User: The target is a bacterial TfoX N-terminal domain-containing protein.

Target sequence: MGVYTGEKMFAFLVGEDIGLKLAPEDYEQALTLPGAGPMKPDKDAEPMREYVRMPKSILDDRDSFILWVERSAGYARRKLSQTA

Starting minibinder: SLSLSDIEVVFRPLDDNPKVVVGISPRSIFLMVAPKSVTEDDARRGFLEALENAEPNKVKDVEIGGYTYESLANRIGKNRWIILERLDYDSALQ

The two are predicted to dock like this:
Amino acid sequence: MGVYTGEKMFAFLVGEDIGLKLAPEDYEQALTLPGAGPMKPDKDAEPMREYVRMPKSILDDRDSFILWVERSAGYARRKLSQTA
Amino acid sequence: SLSLSDIEVVFRPLDDNPKVVVGISPRSIFLMVAPKSVTEDDARRGFLEALENAEPNKVKDVEIGGYTYESLANRIGKNRWIILERLDYDSALQ
């Protein structure tokens, strides 16, 4: 299940994993986080394009979680403005 | 038992009308996008309801500020939840 801003999904939850859609610069930075990886909607699926599975260390850190969420939602919002 | 005061709500405006809402408590984190009319108190009440009724990997309806949200909760640790709230698509176009 995902969270949307307008027609653009930016966050996706399945099982114990949450994925955030990120712009290329933020995507690369997020992948450097210990325990981060591509987000899959299930074990047999291809990774979701532009999504990073957020590690538990981020979910346990209030300020970090808010930061990554802001980056993700802002990215989705910018793309929505470009296509609207 | 949980109380409304245990839930901190953080609003982050997007470029136009809707806003990203993050809810935080000792036992949970919450994420939604909310229309302008949804207040901090509305969000806090909806988050508490979602947390009190949380069942792993089960979608439930939650009323937040007069809007129906689909709520999905899953565990992210011992006695900790992550809860996403999805607003109905048609309502989110406001």
């Amino acid at each position: 299940m995902g969270v949307y801003t307008g027609e653009k999904m930016f966050a996706f939850l399945v099982g114990e994993d949450i994925g955030l859609k990120l712009a290329p610069e933020d995507y690369e930075q997020a992948l450097t986080l210990p325990g981060a990886g591509p987000m899959k909607p299930d074990k047999d699926a291809e990774p979701m394009r532009e999504y990073v599975r957020m590690p538990k260390s981020i979910l346990d850190d209030r300020d970090s979680f808010i930061l990554w969420v802001e980056r993700s939602a802002g990215y989705a919002r910018r793309k929505l403005s470009q296509t609207a | 038992s949980l109380s409304l005061s245990d839930i901190e709500v953080v609003f982050r405006p997007l470029d136009d009308n809707p806003k990203v809402v993050v809810g935080i408590s000792p036992r949970s984190i919450f994420l939604m996008v909310a229309p302008k009319s949804v207040t901090e108190d509305d969000a806090r009440r909806g988050f508490l309801e979602a947390l009190e009724n949380a069942e792993p990997n089960k979608v439930k309806d939650v009323e937040i500020g007069g809007y129906t949200y689909e709520s999905l909760a899953n565990r992210i640790g011992k006695n900790r939840w992550i809860i996403l709230e999805r607003l109905d698509y048609d309502s989110a176009l406001q």

Every structure and effect discussed here is a computed prediction, plausible but unconfirmed by measurement.

Is changing the binder's asparagine 74 to threonine and arginine 80 to lysine favourable for binding?

Expert: No, it is predicted to be unfavourable. Thr74 keeps the hydrogen bond to the backbone of target Gly15 but no longer nestles against it. Lys80 loses both of arginine's links, a hydrogen bond to the backbone of target Leu59 and a salt bridge with target Asp60, perhaps because lysine is shorter. Either mutation could be responsible. The starting design remains the template, the best so far, on which each trial builds.

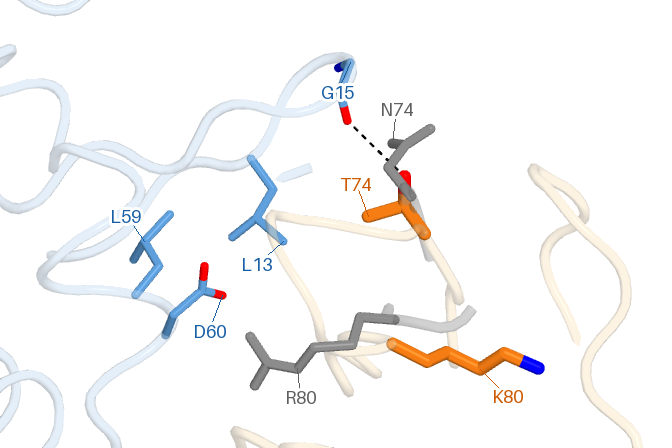
Asparagine 74 to threonine and arginine 80 to lysine, with old side chains gray, new ones orange, and target Leu13, Gly15, Leu59 and Asp60 blue. The close-ups each come from a single predicted structure, whose polar contacts are dashed; the description keeps to bonds found in a majority of the models.

User: Any binding penalty from arginine 75 to proline?

Expert: None is predicted, and no bonus either, so the template stands. In the binder's fifth strand, Arg75 only grazes target Glu16, and proline only grazes target Gly15 and Glu16, so there seems little to lose.

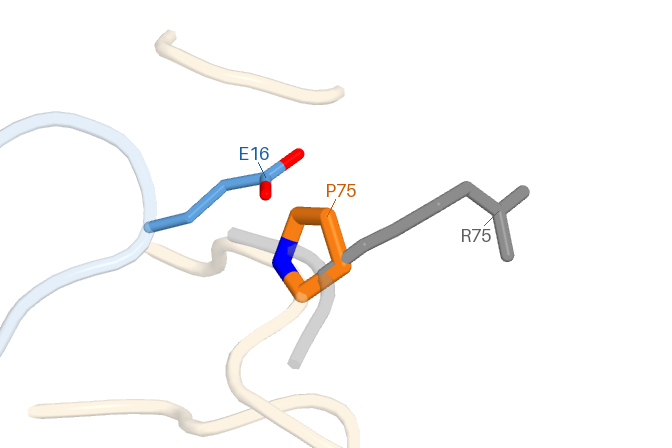
Arginine 75 to proline, beside target Glu16.

User: How do valine 20 to tyrosine and leucine 72 to tryptophan affect the thermodynamic favourability of binding?

Expert: It is predicted to fall sharply. Binder Val20 lightly touches target Val69 and Ala73, while Leu72 rests against target Met1 and Leu13. The mutant cannot be placed reliably on the target. The larger rings may crowd the interface, though their effects cannot be separated.

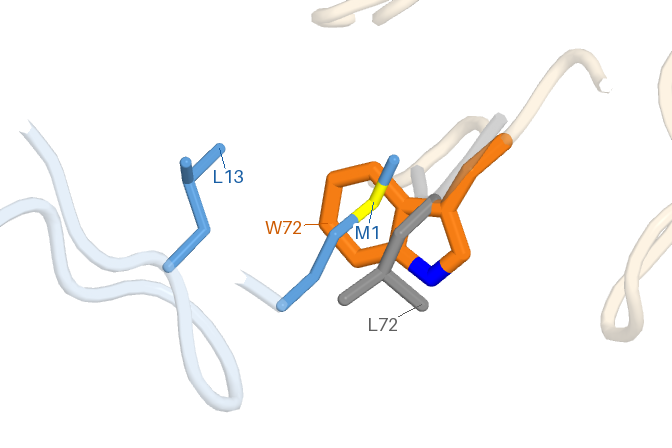
Leucine 72 to tryptophan, with target Met1 and Leu13.

User: If I drop isoleucine 24 to glutamate from the panel, am I missing a better binder?

Expert: No, predicted binding declines steeply. Ile24, in the binder's second strand, lies against Arg62 and Ile66 on a target helix. With glutamate, no dependable bound arrangement emerges. Burying a charge probably costs more than pairing with that arginine could repay.

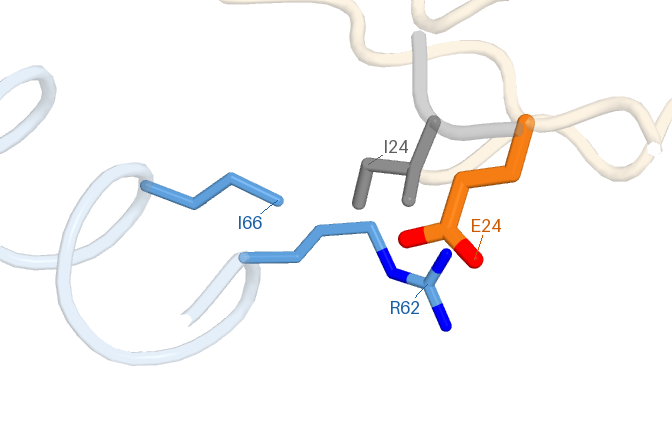
Isoleucine 24 to glutamate, with target Arg62 and Ile66.

User: Would glutamate 70 to lysine be a gain or a loss for binding?

Expert: Neither, by the prediction, and it is not kept. Both side chains just brush target Met1 from the binder's fifth strand. Some packing shifts elsewhere, but the charge here appears to matter little.

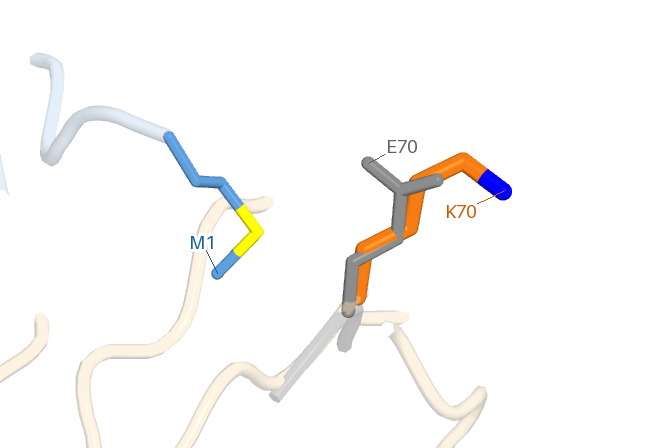
Glutamate 70 to lysine, near target Met1.

User: Is glutamate 85 to phenylalanine a favourable change?

Expert: Yes, it is modelled as favourable, and Phe85 joins the template. In the binder's sixth strand, glutamate skims target Met1 and Val3, and phenylalanine skims these and Gly2. Such faint contacts do not explain the gain, though removing a charge near nonpolar residues, or supplying a better strand former, might help.

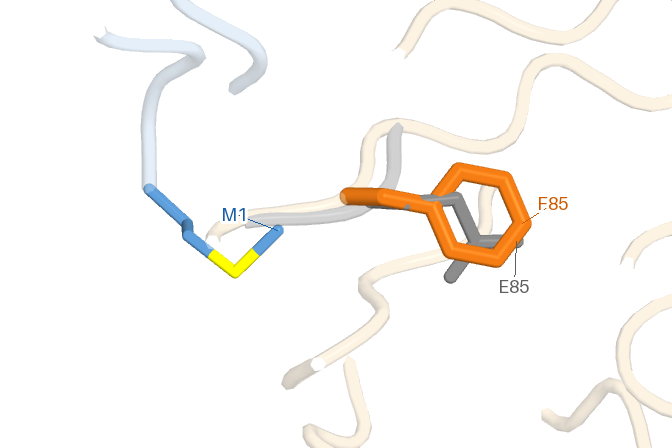
Glutamate 85 to phenylalanine, near target Met1.

User: Does glutamate 52 to arginine carry a binding penalty?

Expert: Neither a penalty nor a bonus is expected, so Glu52 stays. This position is in the binder's first helix, where neither side chain makes lasting contact with the target.

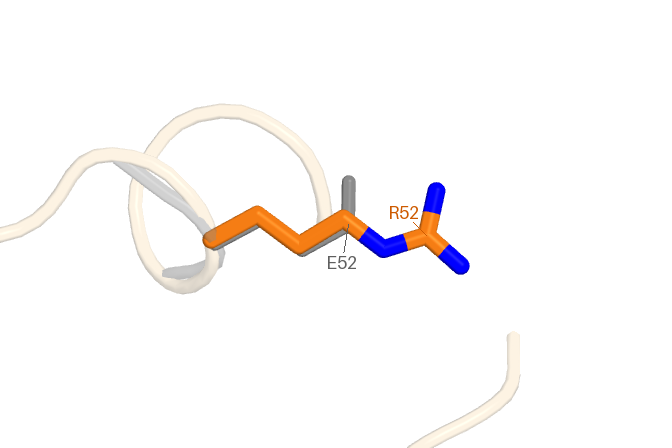
Glutamate 52 to arginine, with no target residue near enough to draw.

User: What happens to the favourability of binding with asparagine 74 to glutamate and phenylalanine 85 to valine?

Expert: It drops a long way in the prediction, leaving no trustworthy placement of the binder. This trial removes both the newly adopted ring and the amide that bonds to the backbone of target Gly15. Charged glutamate cannot donate a side-chain hydrogen bond as asparagine can, which may matter, but valine could share the blame.

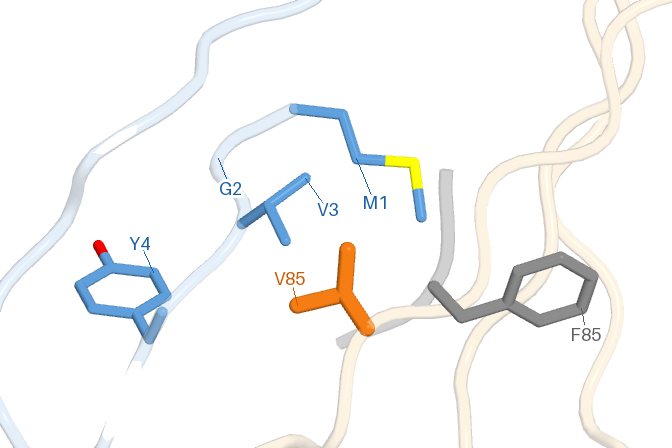
Phenylalanine 85 to valine, with target Met1, Gly2, Val3 and Tyr4.

User: Would dropping asparagine 74 to valine mean missing a better binder?

Expert: No, modelled binding declines. Val74 sits against target Leu13 and Gly15 but gives up the hydrogen bond to the Gly15 backbone. Binder Arg80 also loses its bond to target Leu59, and binder Leu84 slips away from target Ala11 and Phe12. The added nonpolar contact apparently cannot cover these losses.

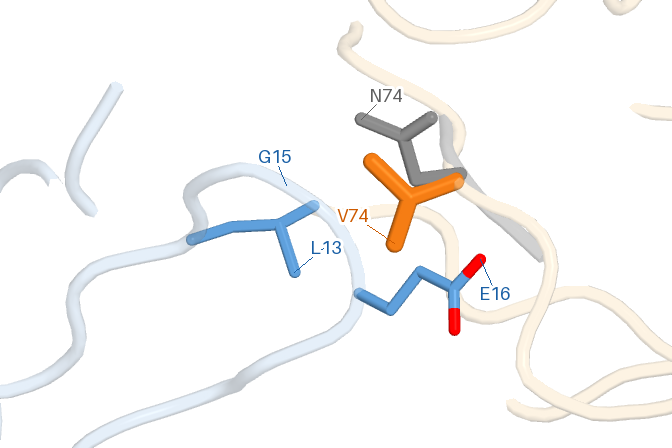
Asparagine 74 to valine, with target Leu13, Gly15 and Glu16.

User: Are arginine 12 to isoleucine and valine 33 to proline together a gain or a loss?

Expert: Neither is predicted, so the template is unchanged. In the binder's first strand, Ile12 gives up arginine's salt bridge with target Glu70, while still touching that residue and adding target Val69. In the third strand, valine's packing against target Val3 and Phe10 gives way to proline's glancing contact with Val3 and Tyr4. New contacts elsewhere may compensate, including a hydrogen bond from binder Asp16 to target Thr5.

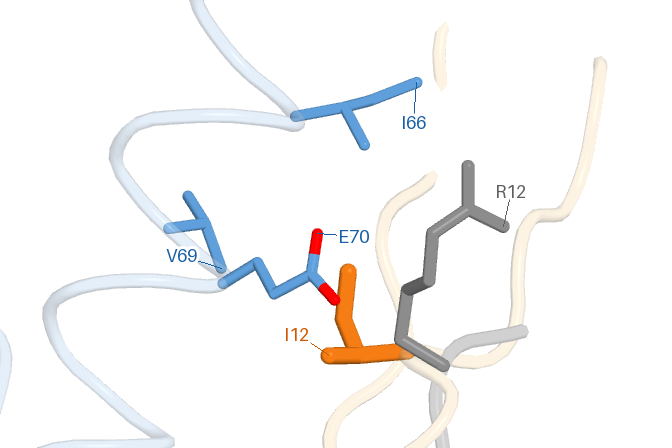
Arginine 12 to isoleucine, with target Ile66, Val69 and Glu70.

User: Could you say whether leucine 84 to tyrosine with tyrosine 89 to glutamine is favourable?

Expert: It is predicted to be strongly unfavourable. Binder Leu84 fits among target Val3, Ala11, Phe12, Leu13 and Ile18. Tyrosine reaches target Met1 but loses Ala11, Phe12 and Ile18, suggesting that its long, polar-tipped ring suits this hydrophobic patch poorly. In the binder's second helix, position 89 goes from no stable contact to brushing target Glu7, and may also contribute.

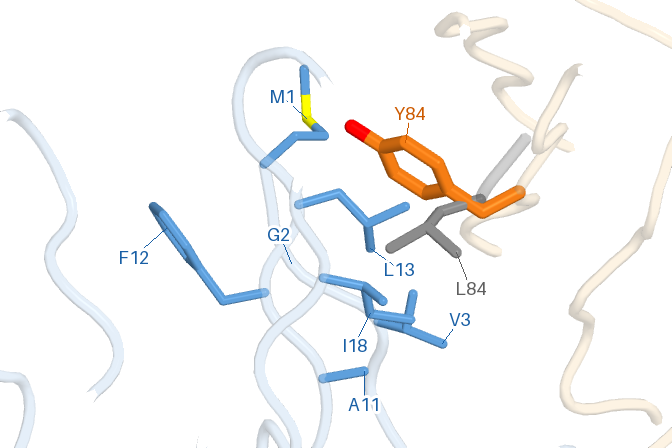
Leucine 84 to tyrosine, with target residues including Val3, Ala11, Phe12, Leu13 and Ile18.

User: Any penalty from valine 10 to tryptophan with glutamate 70 to leucine?

Expert: Yes, a binding penalty is predicted. Binder position 10 leans on target Ile66 before and after, and position 70 still only grazes target Met1. The contacts do not explain the decline or single out either mutation.

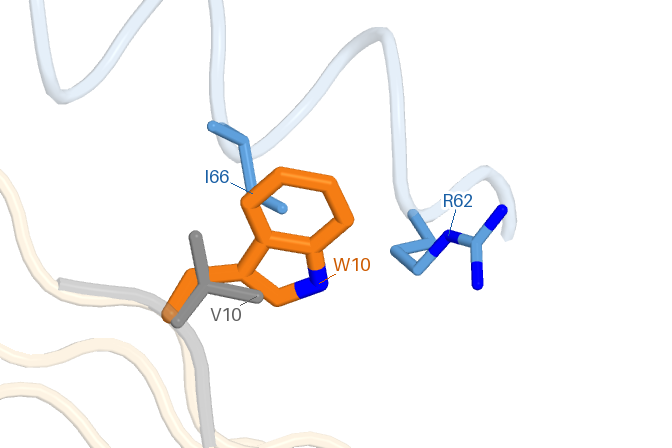
Valine 10 to tryptophan, with target Arg62 and Ile66.

User: How is the thermodynamic favourability of binding affected by proline 18 to glutamate and arginine 86 to lysine?

Expert: It is computed to rise, and both mutations enter the template. Pro18 has no persistent contact in the outgoing template, whereas Glu18 hydrogen bonds to target Thr5. Lys86 preserves arginine's packing against target Met1 and Tyr4. Binder Asp15 also settles against target Arg77, and binder Tyr89 bonds to the backbone of target Gly6. The new hydrogen bonds plausibly help, but neither mutation can be credited alone.

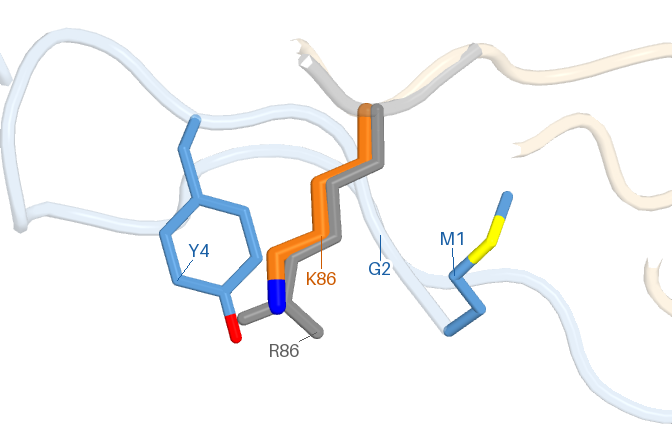
Arginine 86 to lysine, with target Met1, Gly2 and Tyr4.

User: If I leave out leucine 72 to tyrosine with asparagine 74 to phenylalanine, do I miss a better binder?

Expert: No, binding is expected to be far weaker. Tyr72 meets target Met1 and Leu13 as leucine does. Phe74 covers target Leu13 and Gly15 but forfeits the backbone hydrogen bond, and binder Leu84 loses target Ala11 and Phe12. This echoes the Val74 trial, although either ring may be disturbing the fit.

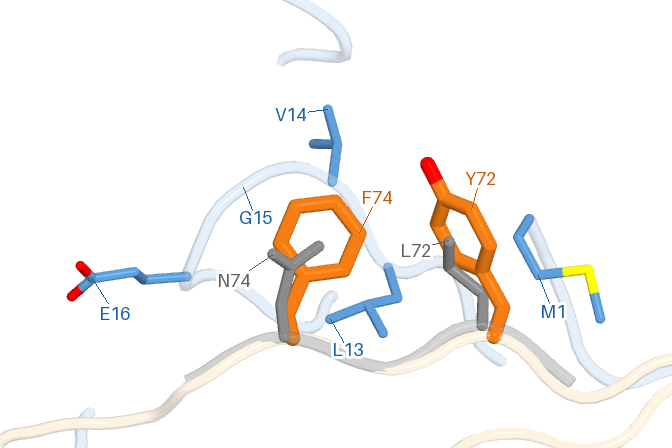
Leucine 72 to tyrosine and asparagine 74 to phenylalanine, with target Met1, Leu13, Val14, Gly15 and Glu16.

User: Would serine 28 to alanine be a gain or a loss?

Expert: A predicted gain, and Ala28 is carried into the template. Neither residue holds a steady contact with the target, so the interface offers no explanation. Losing the hydroxyl might help the binder's third strand settle, but that is conjecture.

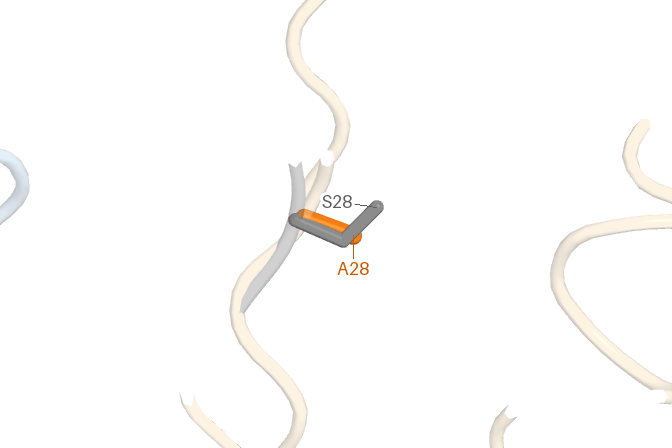
Serine 28 to alanine, with no target residue close enough to show.

User: Is isoleucine 76 to leucine favourable for binding?

Expert: It is predicted to be neutral, so Ile76 stays. Leucine keeps the contact with target Leu59 and adds target Lys56, while binder Arg80 loses its hydrogen bond to the Leu59 backbone. The changes may roughly cancel.

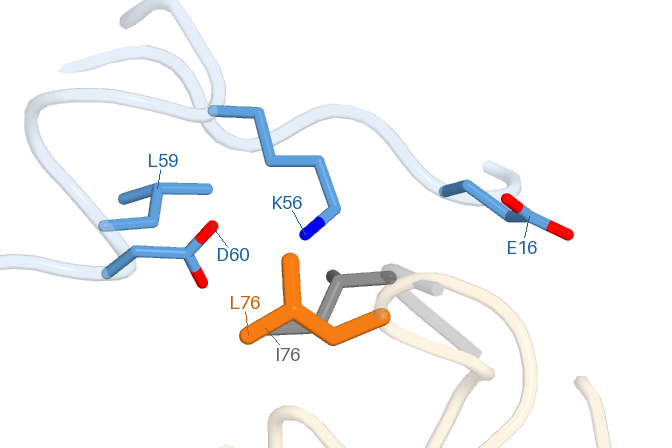
Isoleucine 76 to leucine, with target Glu16, Lys56, Leu59 and Asp60.

User: Is there a binding penalty from phenylalanine 85 to lysine with lysine 86 to arginine?

Expert: Yes, a large one is predicted. Lys85 lies against target Tyr4 in place of the ring's light contacts, while Arg86 loses hold of target Met1 and Tyr4. Binder Ile29 and Val33 also lose target Leu59 and Val3, respectively. Arg86 does reach Met1 and Tyr4 in the starting design, so the trouble probably involves Lys85 or the combination.

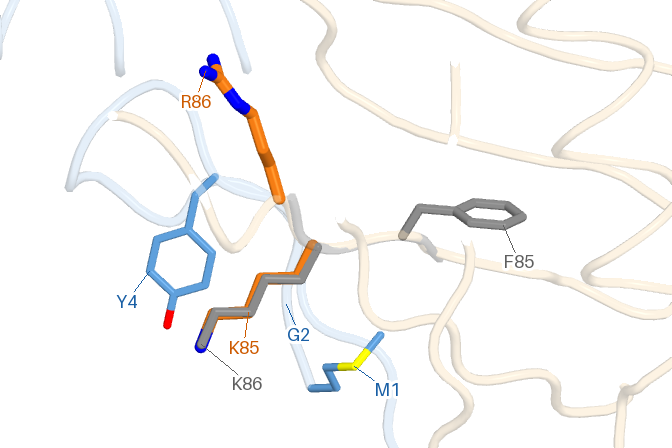
Phenylalanine 85 to lysine and lysine 86 to arginine, with target Met1, Gly2 and Tyr4.

User: What does isoleucine 24 to methionine do to the favourability of binding?

Expert: It goes down in the model. Met24 keeps target Arg62 but exchanges target Ile66 for Phe65. Taken with the steeper fall for glutamate, this suggests that the site prefers a nonpolar side chain with isoleucine's compact, branched shape.

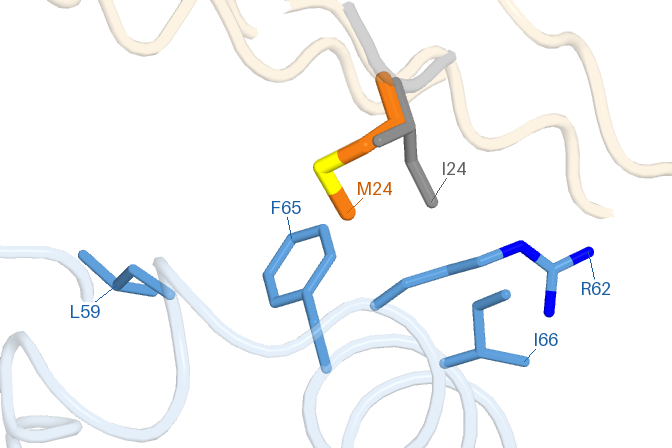
Isoleucine 24 to methionine, with target Leu59, Arg62, Phe65 and Ile66.

User: Which design is best overall?

Expert: The template carrying proline 18 to glutamate, serine 28 to alanine, glutamate 85 to phenylalanine and arginine 86 to lysine. It is predicted to bind far better than the start, with a confidently modelled interface.

Final sequence: SLSLSDIEVVFRPLDDNEKVVVGISPRAIFLMVAPKSVTEDDARRGFLEALENAEPNKVKDVEIGGYTYESLANRIGKNRWIILFKLDYDSALQ

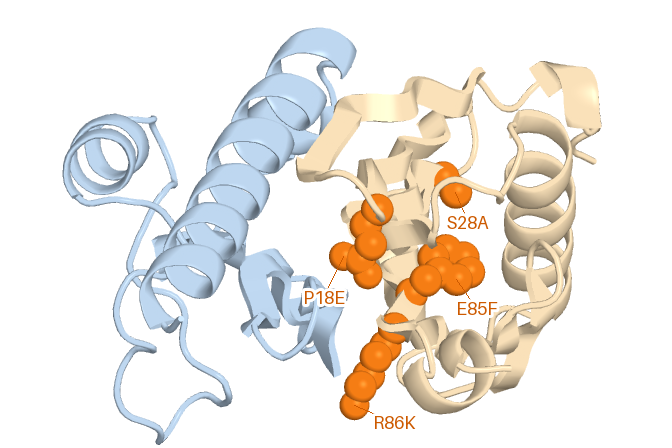
The final complex, with the target pale blue, the binder pale orange and the mutated side chains as orange spheres.

User: What does this target want from a binder?

Expert: The predictions favour a sheet with a face of medium-sized aliphatic side chains. Binder Val10, Val22, Ile24, Ile29, Leu31 and Ile76 cover the target's helical surface around Leu59, Phe65, Ile66 and Val69. Binder Val33, Leu72, Ile82 and Leu84 meet the target's strands around Met1, Val3, Phe10 and Leu13.

Polar contacts surround that face. Binder Asn74 bonds to the backbone of target Gly15, and binder Glu8, Arg12, Asp15 and Arg80 pair with target Arg62, Glu70, Arg77 and Asp60, respectively, although the Arg12 bridge appears replaceable. The predictions also favour binder Glu18 together with Lys86, near target Thr5 and Tyr4, and binder Phe85 and Ala28 despite their little or no direct contact.

They disfavour glutamate or methionine at binder position 24, and every tested design that replaces Asn74. New aromatic rings at binder positions 10, 20, 72, 74 and 84 also accompany weaker predicted binding, though always in paired mutations, so extra bulk within the packed face looks best avoided.